Editing a minibinder against a SKP1-like protein

The target is a eukaryotic SKP1-like protein: MAASTSATKVKLKSSDDEMFEVDEAVAHESQTIKNMIEDTGVDAPIPLPNVSSKILAKVIEYCRYHVDAAKTTDDKPAVGEEDVKTWDAEFVKVEQSVLFDLILAANYLNIKNLLDLTCQTVADMIKGKTPEEIRKTFNIKNDFTPEEEEDVRRENQWAFE

The starting design is a 63-residue minibinder: RKRSKKRKTESRISIMSENYKDIAKYLKKMLGGDDDDEIFLIVIIYFKSEFRKRVEELWKELQ

All structures and binding outcomes here are computed by a model, and none is measured in an experiment.

The binder lays two helices against the target. The first runs from the target's Pro49 and Asn50, past Asn107, to Cys119 and Ala123. The second meets the target's Phe100 and the stretch from Pro131 to Phe160. Edited residues are always the binder's, and residues numbered above 63 are always the target's. Each candidate is compared with the parent, the best design so far.

The first candidate combines Asp22 to Tyr and Phe47 to Glu. Asp22 hydrogen-bonds to target Asn107, and Phe47 rests on Phe100 and Val122. The predicted hold on the target is far looser, and the parent stays. The model cannot place this binder reliably. Burying a charge against nonpolar side chains is a plausible cause, though Tyr22 may contribute.

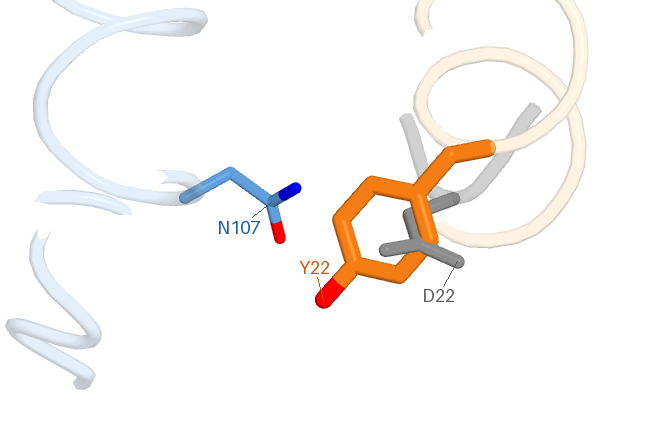
Asp22 to Tyr near target Asn107, overlaid on the parent's pose, with the old side chain gray, the new one orange and target residues blue. Here and below, any dashes link polar atoms that lie close in one sampled model; the discussion ignores those that don't recur across predictions.

Next comes Tyr46 to Trp, in the second helix, where the tyrosine lies against target Phe138 and Ile140. Carrying this edit, the binder improves in predicted binding and becomes the parent. Trp46 keeps Phe138 and reaches Gln96, Phe100 and Val122, while binder Phe47 leaves Val122. The larger ring probably fills this mostly hydrophobic pocket better.

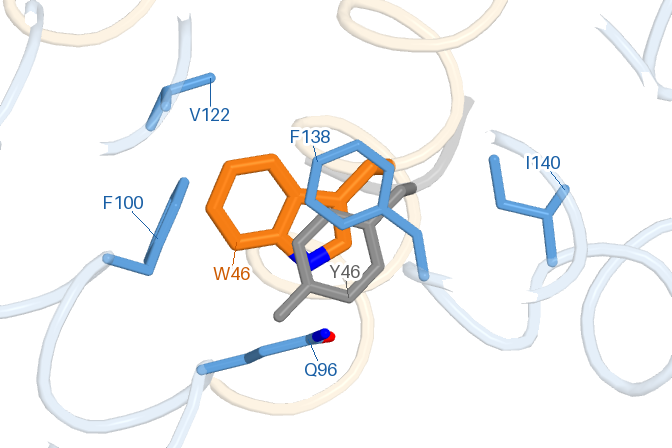
Tyr46 to Trp among target Gln96, Phe100, Val122, Phe138 and Ile140.

Ile15 to Thr is then paired with Phe47 to Val. Ile15 touches the target's Asn50 and Tyr108, and Phe47 now touches only Phe100. The pair is a predicted improvement for binding and is carried forward. Thr15 keeps the target's Asn50, and Val47 keeps Phe100. A smaller neighbor may suit the bulky Trp46, but neither edit is tested alone.

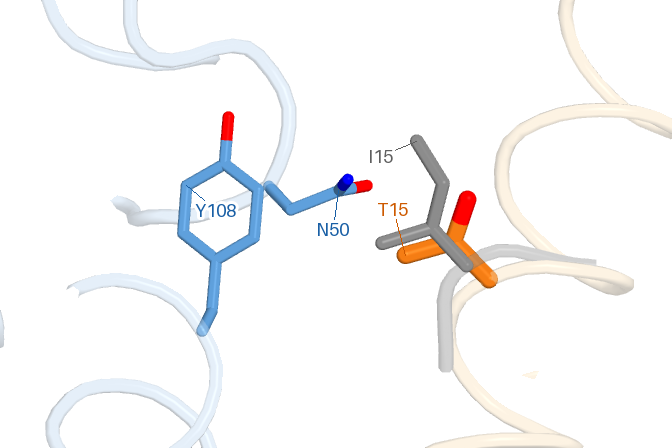
Ile15 to Thr beside target Asn50 and Tyr108.

The next edits are Ala24 to Val and Ser49 to Arg. Ala24 only grazes target Trp158, and Ser49 has no lasting contact. The modelled hold is tighter, so both edits join the parent. Val24 settles against Trp158. Arg49 forms a salt bridge with Asp143, hydrogen-bonds to the backbone of Phe138 and Asn139, and lies along Ile140 and Phe144. Either side chain could help by reaching surface its predecessor left unused.

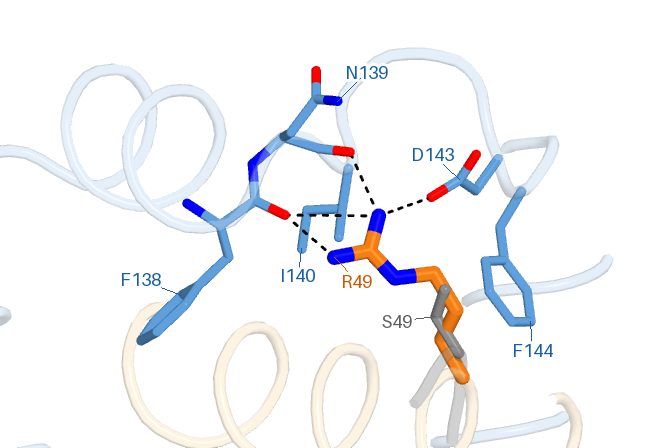
Ser49 to Arg with target Phe138, Asn139, Ile140, Asp143 and Phe144.

Lys28 to Tyr comes with Ile42 to Trp. Lys28 hydrogen-bonds to the target backbone at Ala159 and Glu161, while Ile42 sits among Pro131, Ile134, Arg135 and Ile140. This candidate is impaired in predicted binding and is dropped. Tyr28 lies on Ala159 and Phe160, bonding to the latter's backbone. Trp42 trades Pro131 and Ile134 for Asn142 and Phe144, so it may be too large for the isoleucine's niche.

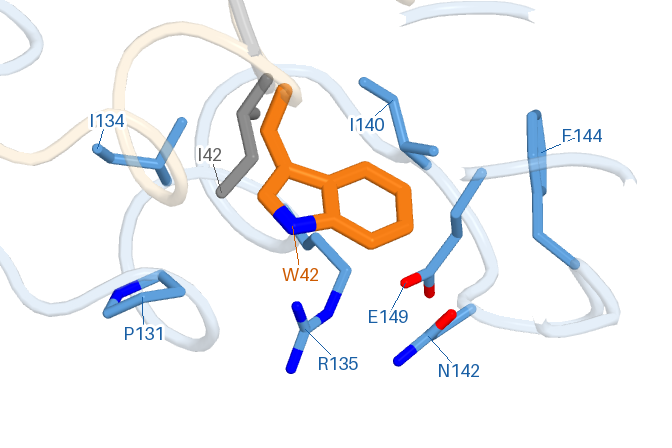
Ile42 to Trp near target Pro131, Ile134, Arg135, Ile140 and Phe144.

Another candidate makes Glu50 to Asp and Lys53 to Ala in the second helix. Glu50 leans on target Phe100, and Lys53 has no stable partner. The edits are a large predicted setback and are discarded. Asp50 still touches Phe100 and Ala53 remains free, so local contacts do not explain it. Binder Tyr20 moves from Asn156 to Phe100 and Leu104, which suggests a wider rearrangement.

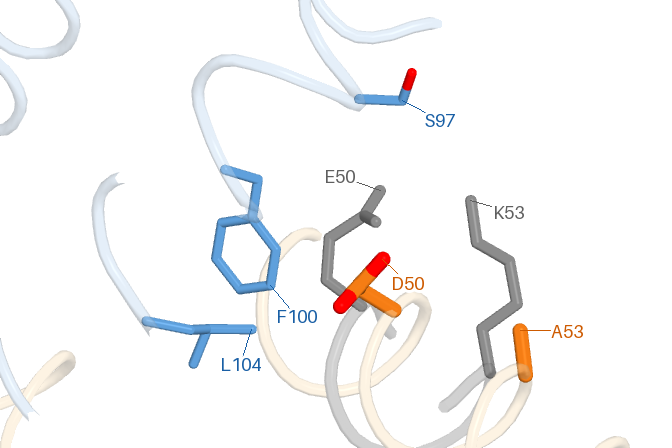
Glu50 to Asp and Lys53 to Ala near target Ser97, Phe100 and Leu104.

Three edits follow: Ile23 to Val, Asp37 to Asn and Phe40 to Tyr. Ile23 contacts target Ile103 and Leu104, Asp37 contacts Phe160, and Phe40 covers Ala159 and Phe160. The computed hold is looser, and the parent stands. Val23 loses Leu104, Asn37 hardly reaches Phe160, and Tyr40 loses Ala159. Thinner packing across several sites may be responsible.

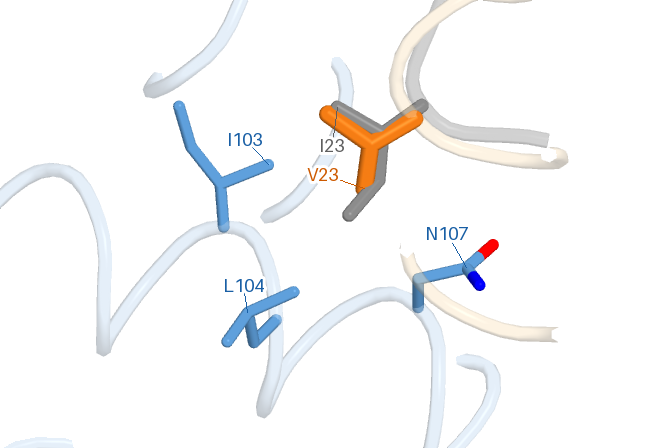
Ile23 to Val beside target Ile103, Leu104 and Asn107.

Thr15 to Asn, Ile39 to Ser and Arg54 to Ala are tried together. In the parent, Thr15 touches the target's Asn50 and Tyr108, and Ile39 touches Ile134. Arg54 lies on Phe100, bonds to the Ser97 backbone and forms a salt bridge with Asp101. Predicted binding is impaired, and the edits are left behind. Asn15 hydrogen-bonds to target Asn50, but Ser39 only skims the surface and Ala54 loses every partner. Those losses probably outweigh the new bond.

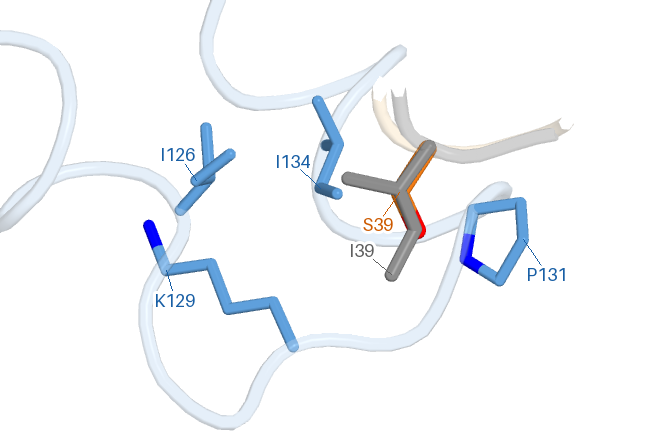
Ile39 to Ser near target Ile126, Lys129, Pro131 and Ile134.

Phe40 to Ile, alone, replaces the ring covering target Ala159 and Phe160. The edit is about neutral for predicted binding and is not kept. Ile40 retains only Phe160, suggesting that neither the ring nor its contact with Ala159 is essential.

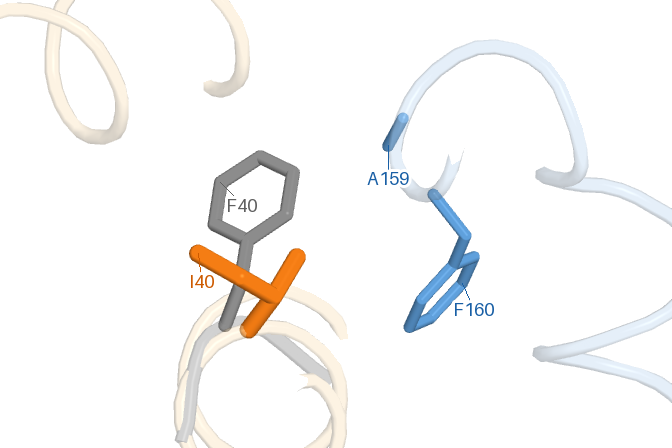
Phe40 to Ile beside target Ala159 and Phe160.

The next candidate carries Thr15 to Val, Leu27 to Met and Ile44 to Leu. Thr15 meets the target's Asn50 and Tyr108, Leu27 meets Cys119 and Val122, and Ile44 meets Val152, Asn156 and Phe160. The predicted hold is neither clearly tighter nor looser, so the parent remains. Val15 and Leu44 keep the same partners, and Met27 keeps Val122. Side chains of similar size seem able to do the same packing.

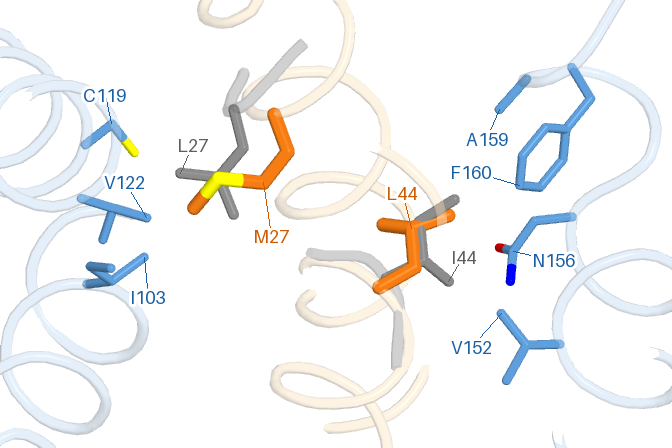
Ile44 to Leu and Leu27 to Met with target Cys119, Val122, Val152, Asn156 and Phe160.

Val24 to Ile enlarges a side chain resting on target Trp158. The binder is essentially unchanged in predicted binding, and valine stays. Ile24 touches the same ring and nothing more, so the extra carbon apparently finds little to do.

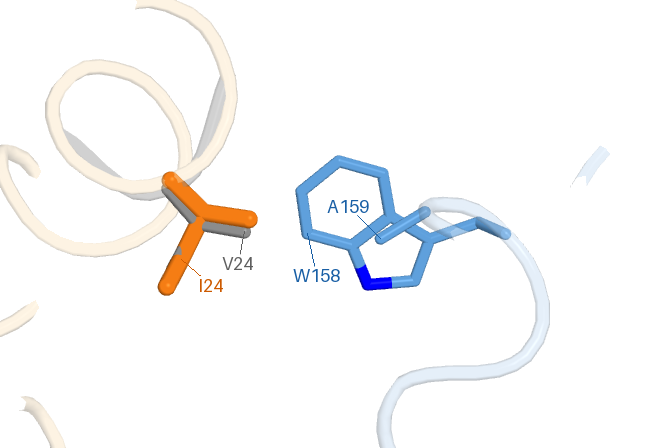
Val24 to Ile beside target Trp158 and Ala159.

Now come Tyr20 to Leu, Tyr26 to Asn and Asp35 to Val. Tyr20 hydrogen-bonds to target Asn156. Tyr26 bonds to Lys112 and Asp116 and lies along Leu115 and Cys119, while Asp35, in the connecting loop, has no regular contact. The set is a predicted improvement and becomes the parent. Leu20 just brushes Phe100, Asn26 keeps Leu115 and Cys119, and Val35 stays free. Binder Met16 gains Leu104, but with both tyrosines' hydrogen bonds gone, the contacts offer no clear explanation.

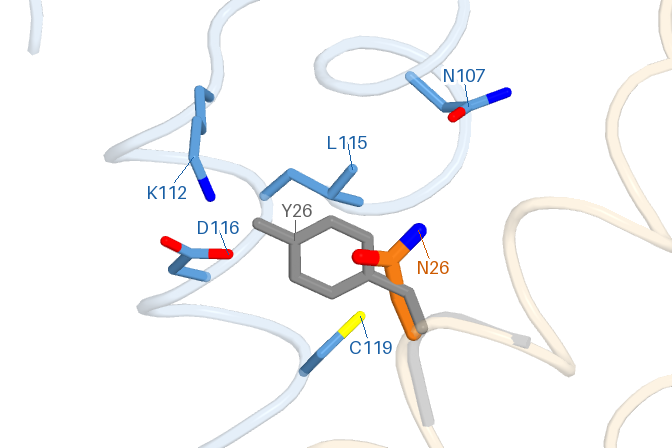
Tyr26 to Asn near target Asn107, Lys112, Leu115, Asp116 and Cys119.

Val47 to Met lengthens a side chain on target Phe100. The modelled hold is about the same, and the edit is not adopted. Met47 also rests on Phe100, so this site seems to accept more than one hydrophobic shape.

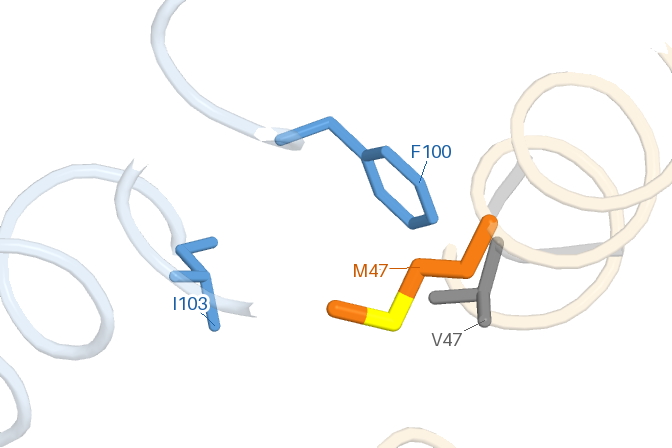
Val47 to Met beside target Phe100 and Ile103.

Asn19 to Asp is paired with Phe40 to Tyr. Asn19 hydrogen-bonds to target Asn107, and Phe40 covers Ala159 and Phe160. The binder is impaired in predicted binding, and the parent is retained. Asp19 keeps its bond, though binder Arg12, Thr15 and Met16 each lose a contact. Tyr40 loses Ala159, but so did the neutral Ile40, so the new charge or hydroxyl is a likelier cause.

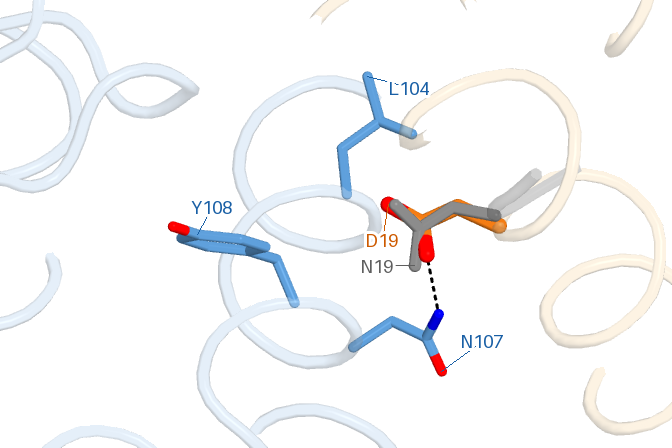
Asn19 to Asp near target Leu104, Asn107 and Tyr108.

Lys28 to Arg then accompanies Ile45 to Gln. Lys28 bonds to the backbone of target Ala159, and Ile45 touches Ile140, Phe144 and Val152. The pair is roughly neutral in the prediction and is set aside. Arg28 keeps the bond, as another long basic side chain might, and Gln45 loses only Val152.

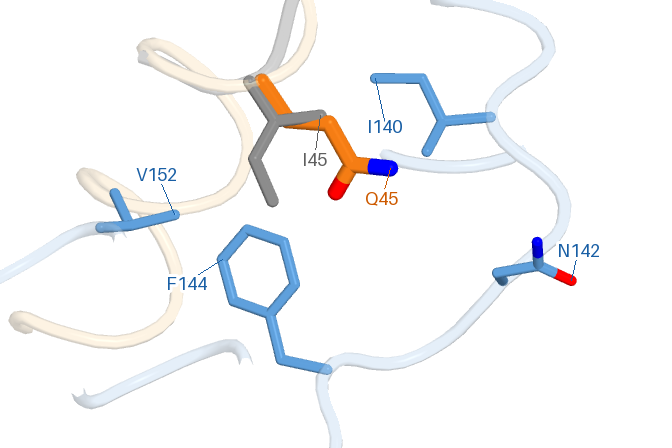
Ile45 to Gln with target Ile140, Asn142, Phe144 and Val152.

Another combination is Lys21 to Arg, Lys28 to Arg and Val47 to Met, at residues touching target Trp158, Ala159 and Phe100 respectively. The expected hold changes little, and the parent stays. Each replacement keeps its partner, probably because each preserves the original charge or hydrophobic character.

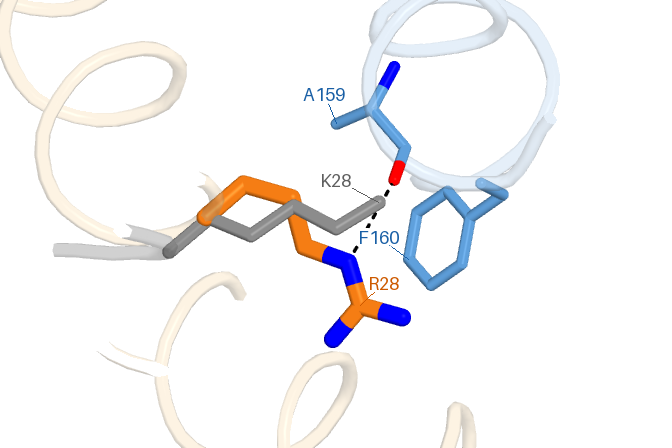
Lys28 to Arg beside target Ala159 and Phe160.

Ile45 to Gln now appears alone, at the site facing target Ile140, Phe144 and Val152. Predicted binding is about unchanged, so isoleucine remains. Gln45 gives up Val152 but hydrogen-bonds to the Lys141 backbone, which may offset the lost packing.

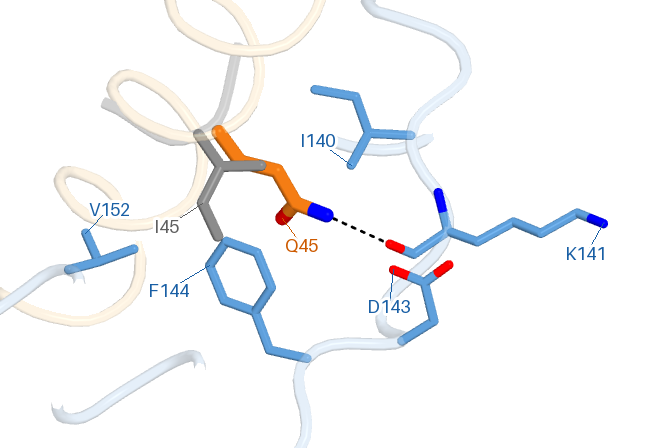
Ile45 to Gln with target Ile140, Lys141, Asp143, Phe144 and Val152.

Lys28 to Arg, Ile45 to Gln and Val47 to Met are then combined. The old residues meet the target at Ala159, the patch around Phe144, and Phe100. The combination is close to neutral for computed binding and is not kept. Arg28 scarcely reaches Ala159, Gln45 keeps only Phe144, and Met47 stays on Phe100. The contacts lost at positions 28 and 45 appear dispensable here.

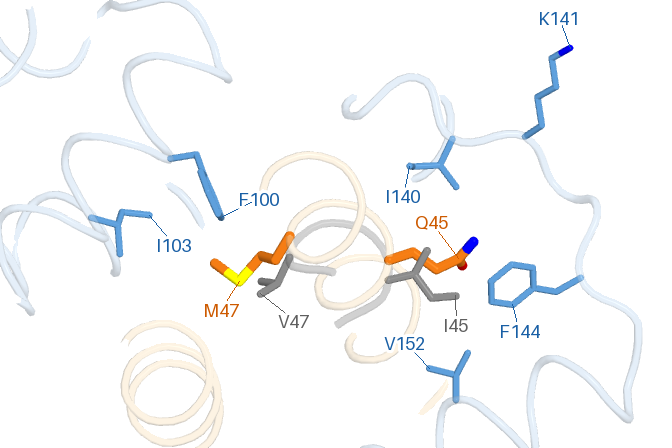
Ile45 to Gln and Val47 to Met near target Phe100, Ile103, Ile140 and Phe144.

Leu27 to Asp, Leu31 to Glu and Glu38 to Tyr come next. Leu27 sits on target Cys119 and Val122, and Leu31 on Ala123 and Ile126. Glu38 touches Pro131 and forms a salt bridge with Arg135. The predicted hold is far looser, and the candidate is rejected. No dependable bound arrangement emerges. Two acids facing a hydrophobic surface are a likely cause, though the salt bridge is removed too.

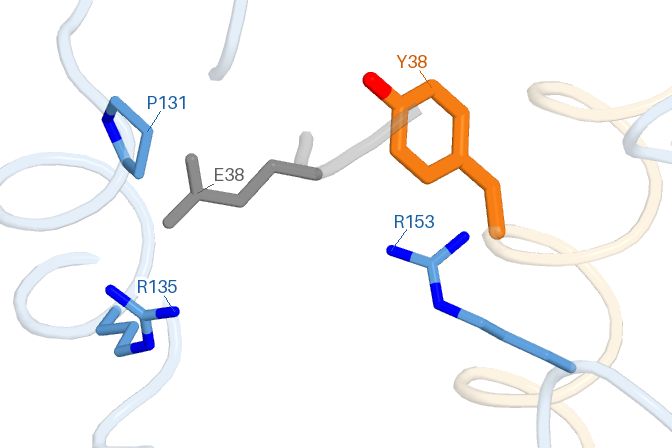
Glu38 to Tyr near target Pro131, Arg135 and Arg153, overlaid on the parent's pose.

The best design overall carries Thr15, Leu20, Val24, Asn26, Val35, Trp46, Val47 and Arg49. It is predicted to bind far better than the start, with a confidently modelled interface, although Arg49's earlier contacts do not persist in this model.

Its sequence is: RKRSKKRKTESRISTMSENLKDIVKNLKKMLGGDVDDEIFLIVIIWVKREFRKRVEELWKELQ

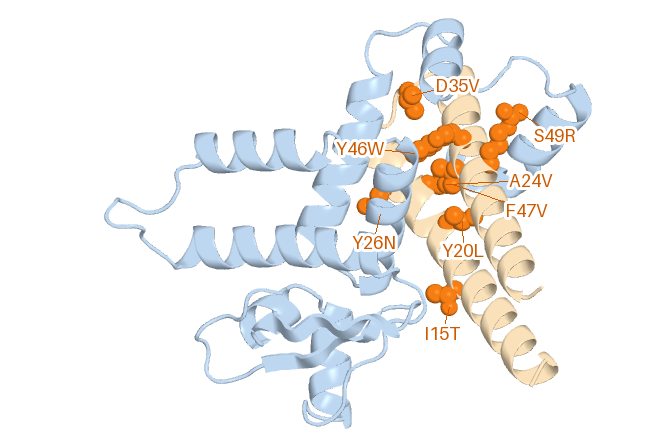
The final complex, with the target pale blue, the binder pale orange and side chains that differ from the start as orange spheres.

For this target, the predictions favor a hydrophobic core spanning both binder helices. Tryptophan at 46, the one gain traced to a single edit, fills the space among target Phe100, Val122 and Phe138, with valine or methionine beside it at 47. Medium aliphatic side chains at 23, 27 and 31 cover the target from Ile103 to Ile126, and those at 39, 42 and 44 meet Ile134 and Val152. Valine or isoleucine at 24 suits Trp158, and phenylalanine or isoleucine at 40 suits Phe160.

Around that core, the favored design keeps binder Asn19 on Asn107, Glu38 on Arg135 and Arg54 on Asp101, while positions 21, 28 and 45 allow some freedom. The predictions argue against acids at 27, 31 or 47, and against the pairing of Asp50 with Ala53. They also caution against smaller residues at 23, 39 and 54, aspartate at 19, tyrosine at 28 or 40, and tryptophan at 42. All these warnings come from combined edits, so the blame on any one position remains an inference.